User: The target is a PqqD family protein from unclassified Brachybacterium, and the binder is a nanobody. Residues are numbered sequentially along each chain.
Target sequence: MRYRLKDLVHDEHEDGTMWVGALPHGPIVQVTGAGLLVMDAMLAAEGEPRDAAEITAFLRTMYEDLPVEAEGMIAEFLRELEQLGVVEQEH
Starting nanobody, the first template: EVQLVESGGGVVQPGGSLRLSCAASGSTYDRYSMAWYRQAPGKQRELVALIDPDGDIESADSVKGRFTISRVNAKDTVYLQMNSLRPEDTALYYCYMEADMRFYKPMYWGQGTLVTVSS

A model of the two together, with the target as the first chain:
């Protein structure tokens, strides 16, 4: 399942957290921890759709200690972001 | 998605009481905090009281001893009992909910319920 960022506003704070507001009426979401890495990967894609496997593969080139279950965790996070209106499915 | 519905606002005389309620509807979370904030005209929005998933409470100094927050988890509902109301308590009162998920913290706001304290 491939996803792309929807129209949103975001602000990155000096404490390493990111705040995301999905337009036009989504909730405000504070992204923390490993979720920041996923959001940075999606923002770097500049609207190109990505699936959990592609994001996981990218992160494994940058970090050696990703858990074996990382792809499943990222897939679950992407589904949660879709429910929050932060991402949308692409075909 | 989660929606917060406030009720219980109104007009009351100084020294009176009101009870606000806020029900969370939709898919809720296993662990979440609920709170009341208020905003008077020309002022910044401020925390009134918060209750966390363990039942621990934080309240603004200006309302301690007068306002009591409580929750009923089976109904996903938070209450604010406001006693000994003063004109400076006049504000829009907003329900707030936040949850801690593995990678994110979603935050939700109600539309607000007006409390007016006037002679």
């Amino acid at each position: 399942m491939r996803y792309r960022l929807k129209d949103l506003v975001h602000d990155e704070h000096e404490d390493g957290t990111m705040w995301v507001g999905a337009l036009p009426h989504g909730p405000i979401v504070q992204v923390t921890g490993a979720g920041l890495l996923v959001m940075d990967a999606m923002l770097a894609a500049e609207g190109e759709p990505r699936d959990a496997a592609e994001i996981t593969a990218f992160l494994r080139t940058m970090y050696e200690d990703l858990p074996v279950e990382a792809e499943g965790m990222i897939a679950e996070f992407l589904r949660e972001l879709e429910q929050l209106g932060v991402v949308e499915q692409e075909h | 998605e989660v929606q917060l519905v406030e009720s219980g606002g109104g007009v009351v005389q100084p020294g009176g009481s009101l009870r606000l309620s806020c029900a969370a509807s939709g898919s809720t979370y296993d662990r979440y905090s609920m709170a009341w904030y208020r905003q008077a005209p020309g002022k910044q929005r401020e925390l009134v009281a918060l209750i966390d998933p363990d039942g621990d409470i934080e309240s603004a100094d200006s309302v301690k001893g007068r306002f009591t927050i409580s929750r009923v988890n089976a109904k996903d509902t938070v209450y604010l009992q406001m006693n000994s109301l003063r004109p400076e308590d006049t504000a829009l009162y907003y329900c707030y909910m936040e949850a801690d998920m593995r990678f994110y913290k979603p935050m939700y706001w109600g539309q607000g319920t007006l409390v007016t304290v006037s002679s």
The structures and binding effects discussed here are all computed predictions, not laboratory measurements. The first variant makes two replacements in CDR3, R102->I and M107->H. What do the old residues do, and how does the variant fare?

Expert: In the template, binder R102 lies against target M73. Binder M107 sits against W19, I28, V29 and Q30 on the target's strands, and its backbone pairs with that of I28. The variant scores below the template, which stays in place. The model doesn't settle on a reliable placement for I102 or H107, so the contacts offer no reason.

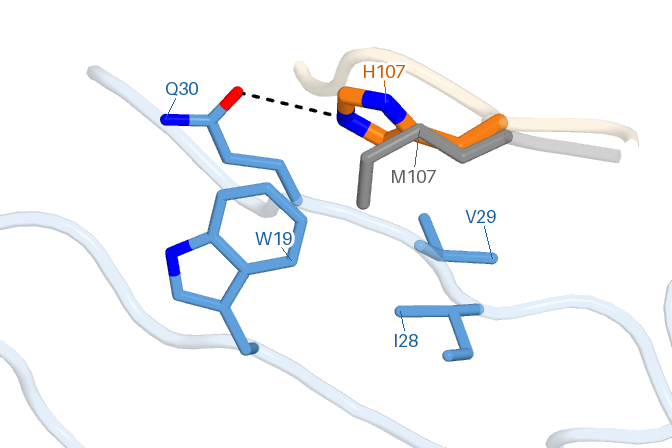
Close-up of M107->H on the binder, with the old side chain in gray, the new one in orange and target residues W19, I28, V29 and Q30 in blue. These views use one predicted model apiece and draw its polar contacts as dashes; a bond that most other predictions lack is treated as absent in the text.

User: Now R102->S together with P106->M, again in CDR3. What is at stake?

Expert: R102 covers target M73, while P106 only grazes I28, V29 and L84. This variant is a poorer predicted binder, so the template is unchanged. Neither new residue is placed dependably. One possible reason is size: serine is small and offers M73 little surface. The test can't separate that from the effect of M106.

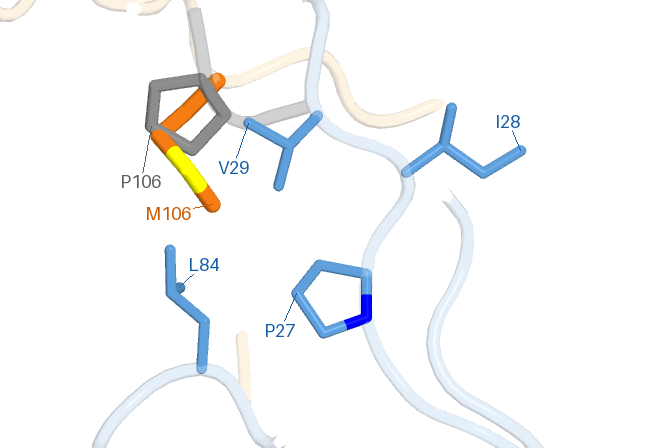
Close-up of P106->M on the binder, with target residues P27, I28, V29 and L84.

User: What about a large side chain at the first of those positions and a charged one at the second: R102->W with P106->K?

Expert: The old contacts are the same: R102 on M73, and P106 lightly touching I28, V29 and L84. The pair is expected to hurt binding, and the template stands. Again the modelled pose is too uncertain to show new contacts. A lysine charge near nonpolar I28, V29 and L84 may be unfavorable, though W102 could equally be at fault.

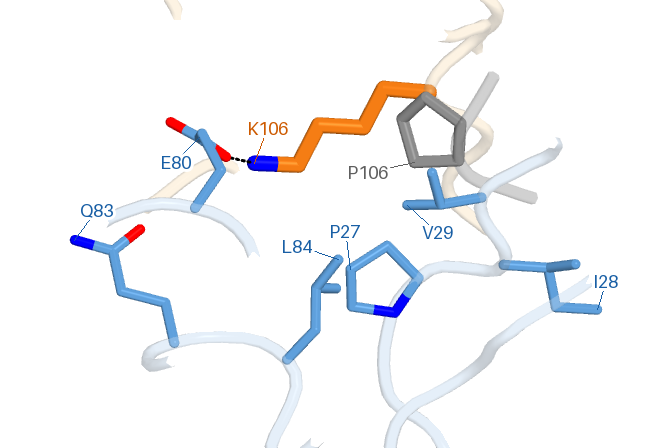
Close-up of P106->K on the binder, with target residues P27, I28, V29, E80, Q83 and L84.

User: The next variant changes two neighboring aromatics in CDR3, F103->L and Y104->Q. What do they hold on to?

Expert: F103 sits against A34, G35, M73 and F77 on the target's helices, and its backbone pairs with that of T32. Y104 lies against V29, F77, E80 and L84. With both replaced, predicted affinity falls, and the template is kept. No trustworthy contacts can be read for L103 or Q104. Glutamine is polar, which probably suits V29, F77 and L84 less well than tyrosine's ring.

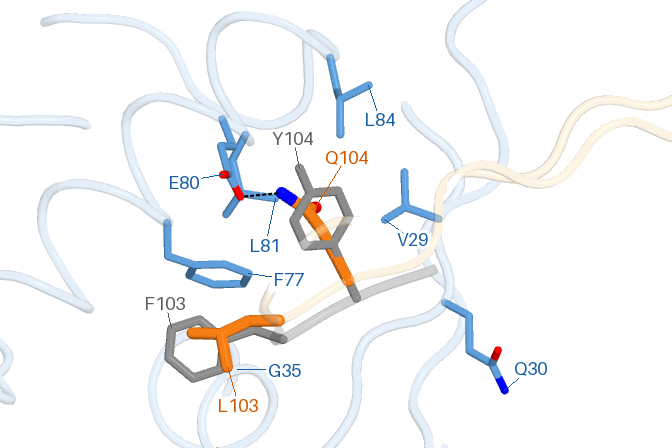
Close-up of Y104->Q and F103->L on the binder, with target residues V29, Q30, G35, F77, E80, L81 and L84.

User: Consider three replacements at once: Y29->D in CDR1, plus P106->D and Y108->F in CDR3.

Expert: Y29 makes slight contact with target L84, P106 grazes I28, V29 and L84, and Y108 rests on P27. The triple variant scores below the template, so none of its changes is carried forward. Its pose is too unsure to give contacts. Two new acids close to nonpolar target residues are a plausible cause, but the contribution of F108 is unknown.

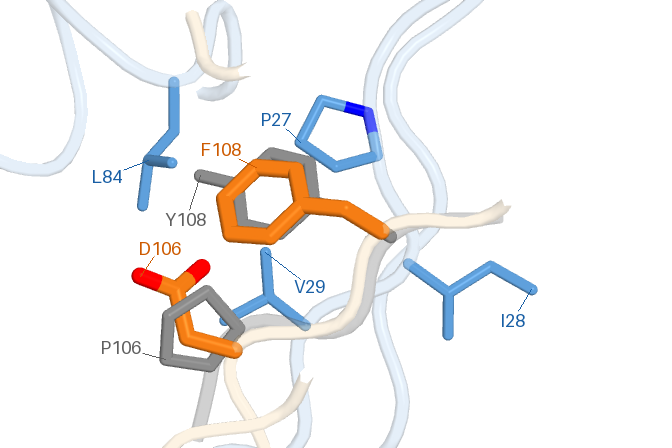
Close-up of P106->D and Y108->F on the binder, laid onto the earlier design's pose, with target residues P27, I28, V29 and L84.

User: Another triple, all in CDR3: Y104->G, M107->F and Y108->E.

Expert: This touches much of the interface. Y104 covers V29, F77, E80 and L84; M107 covers W19, I28, V29 and Q30 and has its backbone bond to I28; Y108 lies on P27. The variant is a poorer predicted binder, and the template remains. None of the three new residues is confidently placed. Glycine has no side chain to fill Y104's place, which likely contributes.

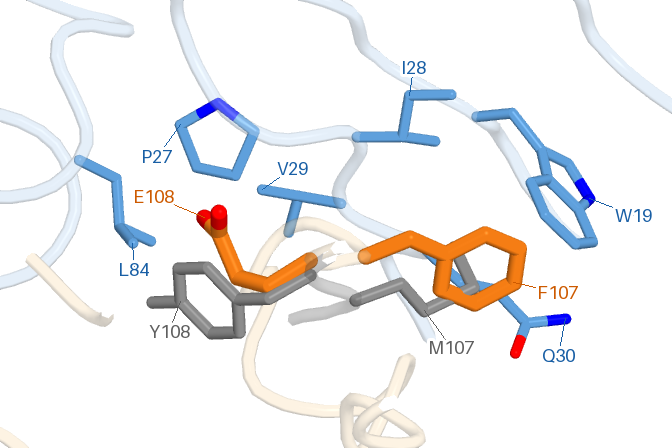
Close-up of M107->F and Y108->E on the binder, laid onto the earlier design's pose, with target residues W19, P27, I28, V29, Q30 and L84.

User: Here the replacements are F103->Y, K105->R and P106->V.

Expert: F103 touches A34, G35, M73 and F77 and pairs with T32 through its backbone. K105 contributes a backbone hydrogen bond with Q30, and P106 only grazes the target. Predicted affinity rises by a large margin, so Y103, R105 and V106 enter the template. Y103 keeps every contact except M73, R105 keeps the backbone bond, and V106 now rests on P27. M107, though, loses V29 and Q30. These contacts don't account for so large a gain, and the three changes can't be credited separately.

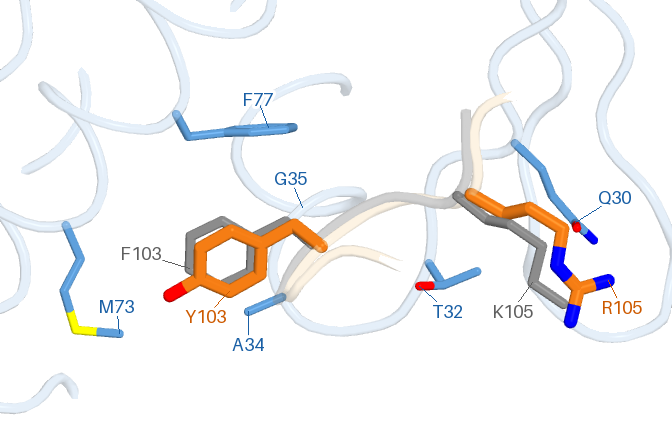
Close-up of F103->Y and K105->R on the binder, with target residues Q30, T32, A34, G35, M73 and F77.

User: From that template, what do Y103->E and V106->R do?

Expert: Y103 sits against A34, G35 and F77 and pairs with T32; V106 rests on P27. The variant is expected to hurt binding badly, and the template holds. Neither new residue has a dependable placement. Both bring a charge to largely nonpolar surroundings, a likely reason for the drop.

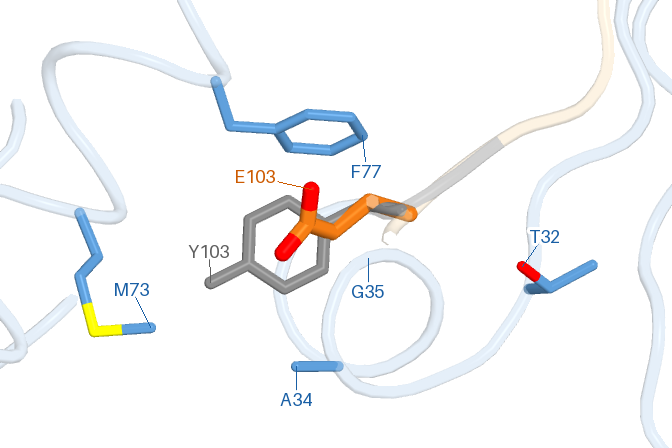
Close-up of Y103->E on the binder, with target residues T32, A34, G35, M73 and F77.

User: Now M101->L, Y104->K and R105->K. Could a lysine at 104 make use of the acidic E80?

Expert: M101 has no steady target contact, Y104 covers V29, F77, E80 and L84, and R105 bonds to Q30 through its backbone. The variant scores below the template, which is retained. K104 does form a salt bridge with E80, but it loses F77. K105 keeps the backbone bond, L101 still touches nothing steadily, and V106 gains L84. Perhaps the salt bridge doesn't repay the lost nonpolar contact, although the other two changes may matter too.

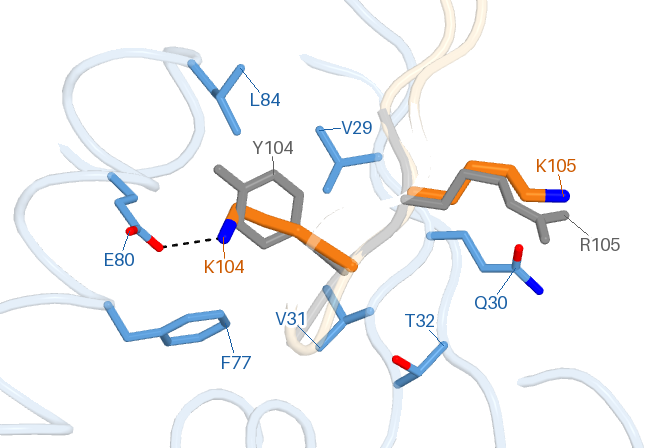
Close-up of Y104->K and R105->K on the binder, with target residues V29, Q30, V31, T32, F77, E80 and L84.

User: How about V106->D with Y108->I?

Expert: Both old residues lie against target P27. Together the replacements make a far poorer predicted binder, so the template doesn't change. The model gives no firm position for either. An aspartate charge beside P27 and its nonpolar neighbors is a reasonable suspect, but I108 isn't tested alone.

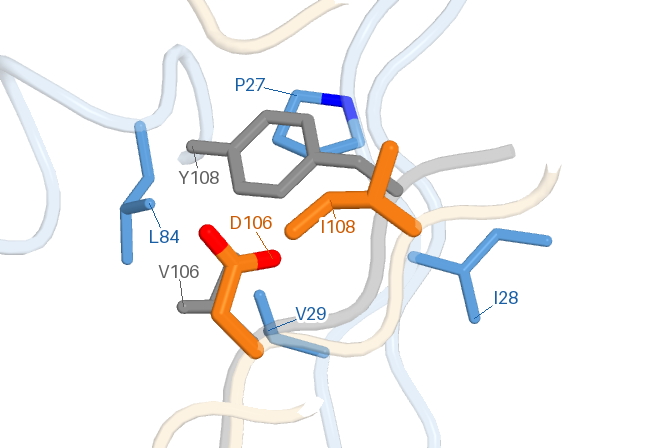
Close-up of V106->D and Y108->I on the binder, with target residues P27, I28, V29 and L84.

User: The next three are R105->Y, V106->F and Y108->V.

Expert: R105 supplies the backbone bond with Q30, while V106 and Y108 share P27. Predicted affinity falls sharply, and the template is kept. Yet the contacts look healthy: Y105 keeps its backbone bond, F106 trades P27 for V29 and L84, and V108 stays on P27. Elsewhere, T28 bonds to Q83, Y29 reaches L84, and Y103 reaches M73. The contacts don't explain this result.

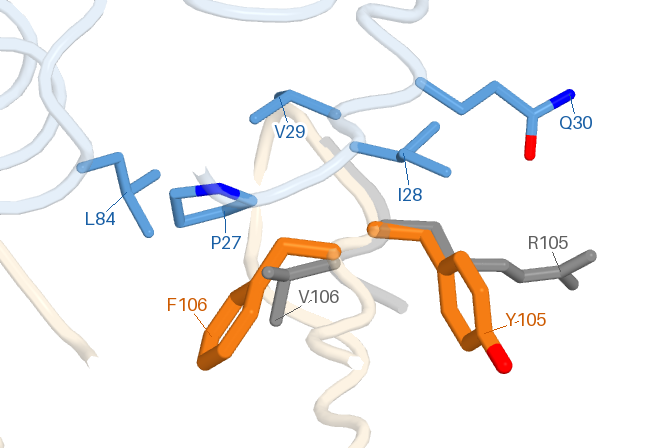
Close-up of V106->F and R105->Y on the binder, with target residues P27, I28, V29, Q30 and L84.

User: And Y104->M with Y108->W?

Expert: Y104 covers V29, F77, E80 and L84; Y108 sits on P27. This variant is a better predicted binder, and M104 and W108 join the template. M104 keeps all the old contacts and adds L81, while W108 keeps P27 and adds L84. Y103 also regains M73, V106 reaches V29, and R105 gains a further hydrogen bond to Q30. Broader nonpolar contact probably helps, with credit shared between the two changes.

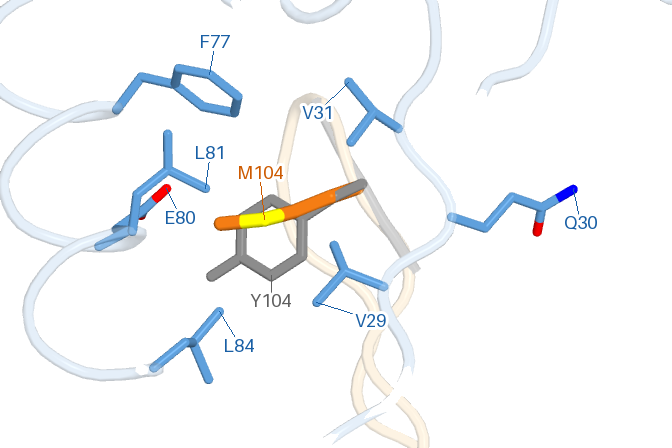
Close-up of Y104->M on the binder, with target residues V29, Q30, V31, F77, E80, L81 and L84.

User: What if position 104 goes back, M104->Y, alongside R105->K?

Expert: M104 touches V29, F77, E80, L81 and L84. R105 lies against Q30 and bonds to it through its backbone and a further hydrogen bond. The variant scores below the template, so M104 and R105 stay. Y104 gains a hydrogen bond to E80 but loses L81; K105 keeps only the backbone bond. V106 loses V29 and L84, and M107 loses V29. The reduced nonpolar contact is a likely factor.

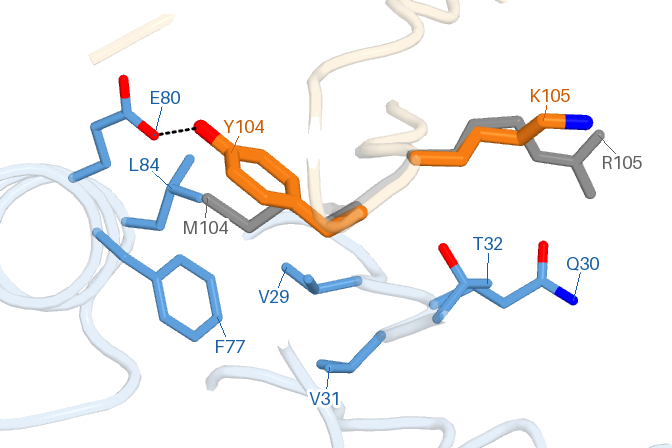
Close-up of M104->Y and R105->K on the binder, with target residues V29, Q30, V31, T32, F77, E80 and L84.

User: Take the very first pair again, R102->I and M107->H, now on the current template.

Expert: Here R102 only brushes M73, while M107 sits against W19, I28 and V29 and pairs with I28 through its backbone. This time the pair is expected to help, and I102 and H107 enter the template. I102 lies against M73, E76 and F77. H107 keeps W19, I28 and the backbone bond, giving up V29 but gaining a hydrogen bond to Q30. M101 now touches E80, and R105 loses its extra bond to Q30. I102's nonpolar side chain plausibly suits M73 and F77. The same pair scored below the original template, so its value seems to depend on the surrounding loop.

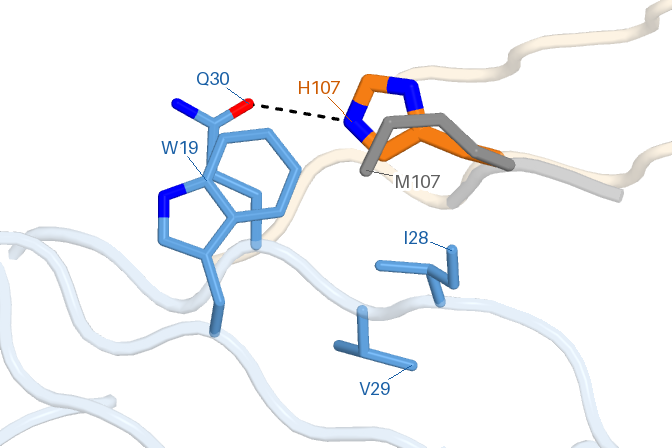
Close-up of M107->H on the binder, with target residues W19, I28, V29 and Q30.

User: Next, I102->Q, Y103->F and W108->Y.

Expert: I102 covers M73, E76 and F77; Y103 covers A34, G35, M73 and F77 and pairs with T32; W108 spans P27 and L84. The variant is a poorer predicted binder, leaving the template as it was. F103 keeps its predecessor's contacts, with an additional backbone hydrogen bond to T32. Q102 merely skims T32 and M73, and Y108 loses L84. Polar glutamine probably suits the M73 and F77 surface less well than isoleucine.

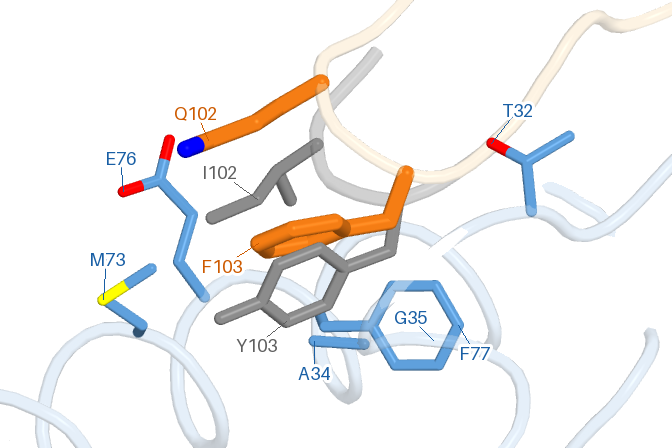
Close-up of Y103->F and I102->Q on the binder, with target residues T32, A34, G35, M73, E76 and F77.

User: And M104->W with H107->D?

Expert: M104 touches V29, F77, E80, L81 and L84. H107 sits on W19 and I28, with a backbone bond to I28 and a hydrogen bond to Q30. The double replacement is expected to hurt binding severely, and the template survives intact. No reliable new contacts emerge. Aspartate's negative charge near W19 and I28 may be part of the problem, but W104 can't be cleared.

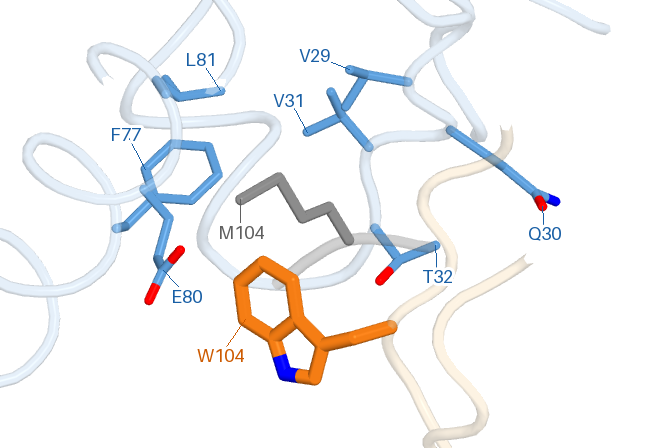
Close-up of M104->W on the binder, laid onto the earlier design's pose, with target residues V29, Q30, V31, T32, F77, E80 and L81.

User: What happens with Y29->F in CDR1, plus Y103->M and W108->D?

Expert: Y29 lightly touches E80, Q83 and L84. Y103 covers A34, G35, M73 and F77 and pairs with T32, and W108 spans P27 and L84. Predicted affinity falls steeply, so these changes are dropped. F29 has no steady contact, M103 loses M73 but keeps the rest, and D108 keeps P27 but loses L84. H107 also loses its contact with I28. R31 gains a salt bridge with E80, evidently not enough to compensate. A charged D108 is a poor match for nonpolar L84, a likely contributor.

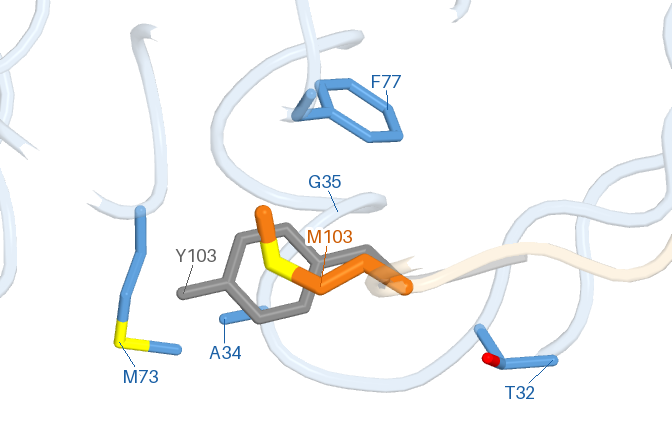
Close-up of Y103->M on the binder, with target residues T32, A34, G35, M73 and F77.

User: Which design is the overall best?

Expert: The template carrying I102, Y103, M104, R105, V106, H107 and W108. It is predicted to bind far better than the starting nanobody, and its modelled interface is confident.
Final design: EVQLVESGGGVVQPGGSLRLSCAASGSTYDRYSMAWYRQAPGKQRELVALIDPDGDIESADSVKGRFTISRVNAKDTVYLQMNSLRPEDTALYYCYMEADMIYMRVHWWGQGTLVTVSS

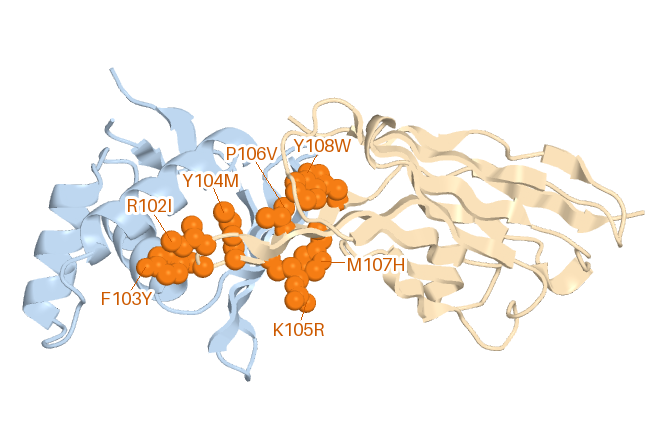
The whole final complex, with the target in pale blue, the binder in pale orange and the side chains that differ from the start as orange spheres.

User: What does this target want from a binder?

Expert: The predictions favor a CDR3 that lies along the target's strand from P27 to V31 and reaches the helix residues M73 to L84. Most variants combine changes, so these lessons are tentative.

At 102, they favor nonpolar isoleucine against M73 and F77, but only in the later template; serine, tryptophan and glutamine all appear in losing variants. At 103, an aromatic residue fits beside A34, G35 and F77, and tyrosine is the one retained. Leucine, methionine and especially glutamate fare worse in their combinations. At 104, methionine spans V29, F77, L81 and L84 best, while polar, charged, missing or bulkier tryptophan side chains all coincide with losses.

Position 105 holds Q30 through its backbone, with arginine favored over lysine and tyrosine in the combinations tried. At 106, valine is favored near P27 and L84; charged residues lose each time, but so do methionine and phenylalanine, so being nonpolar isn't sufficient. At 107, histidine works in the later template, beside W19 and I28 and bonded to Q30. At 108, tryptophan covers P27 and L84, and acids are best avoided.

Above all, a new salt bridge with E80 doesn't guarantee a gain, and a replacement that fails in one loop may merit another try once its neighbors have changed.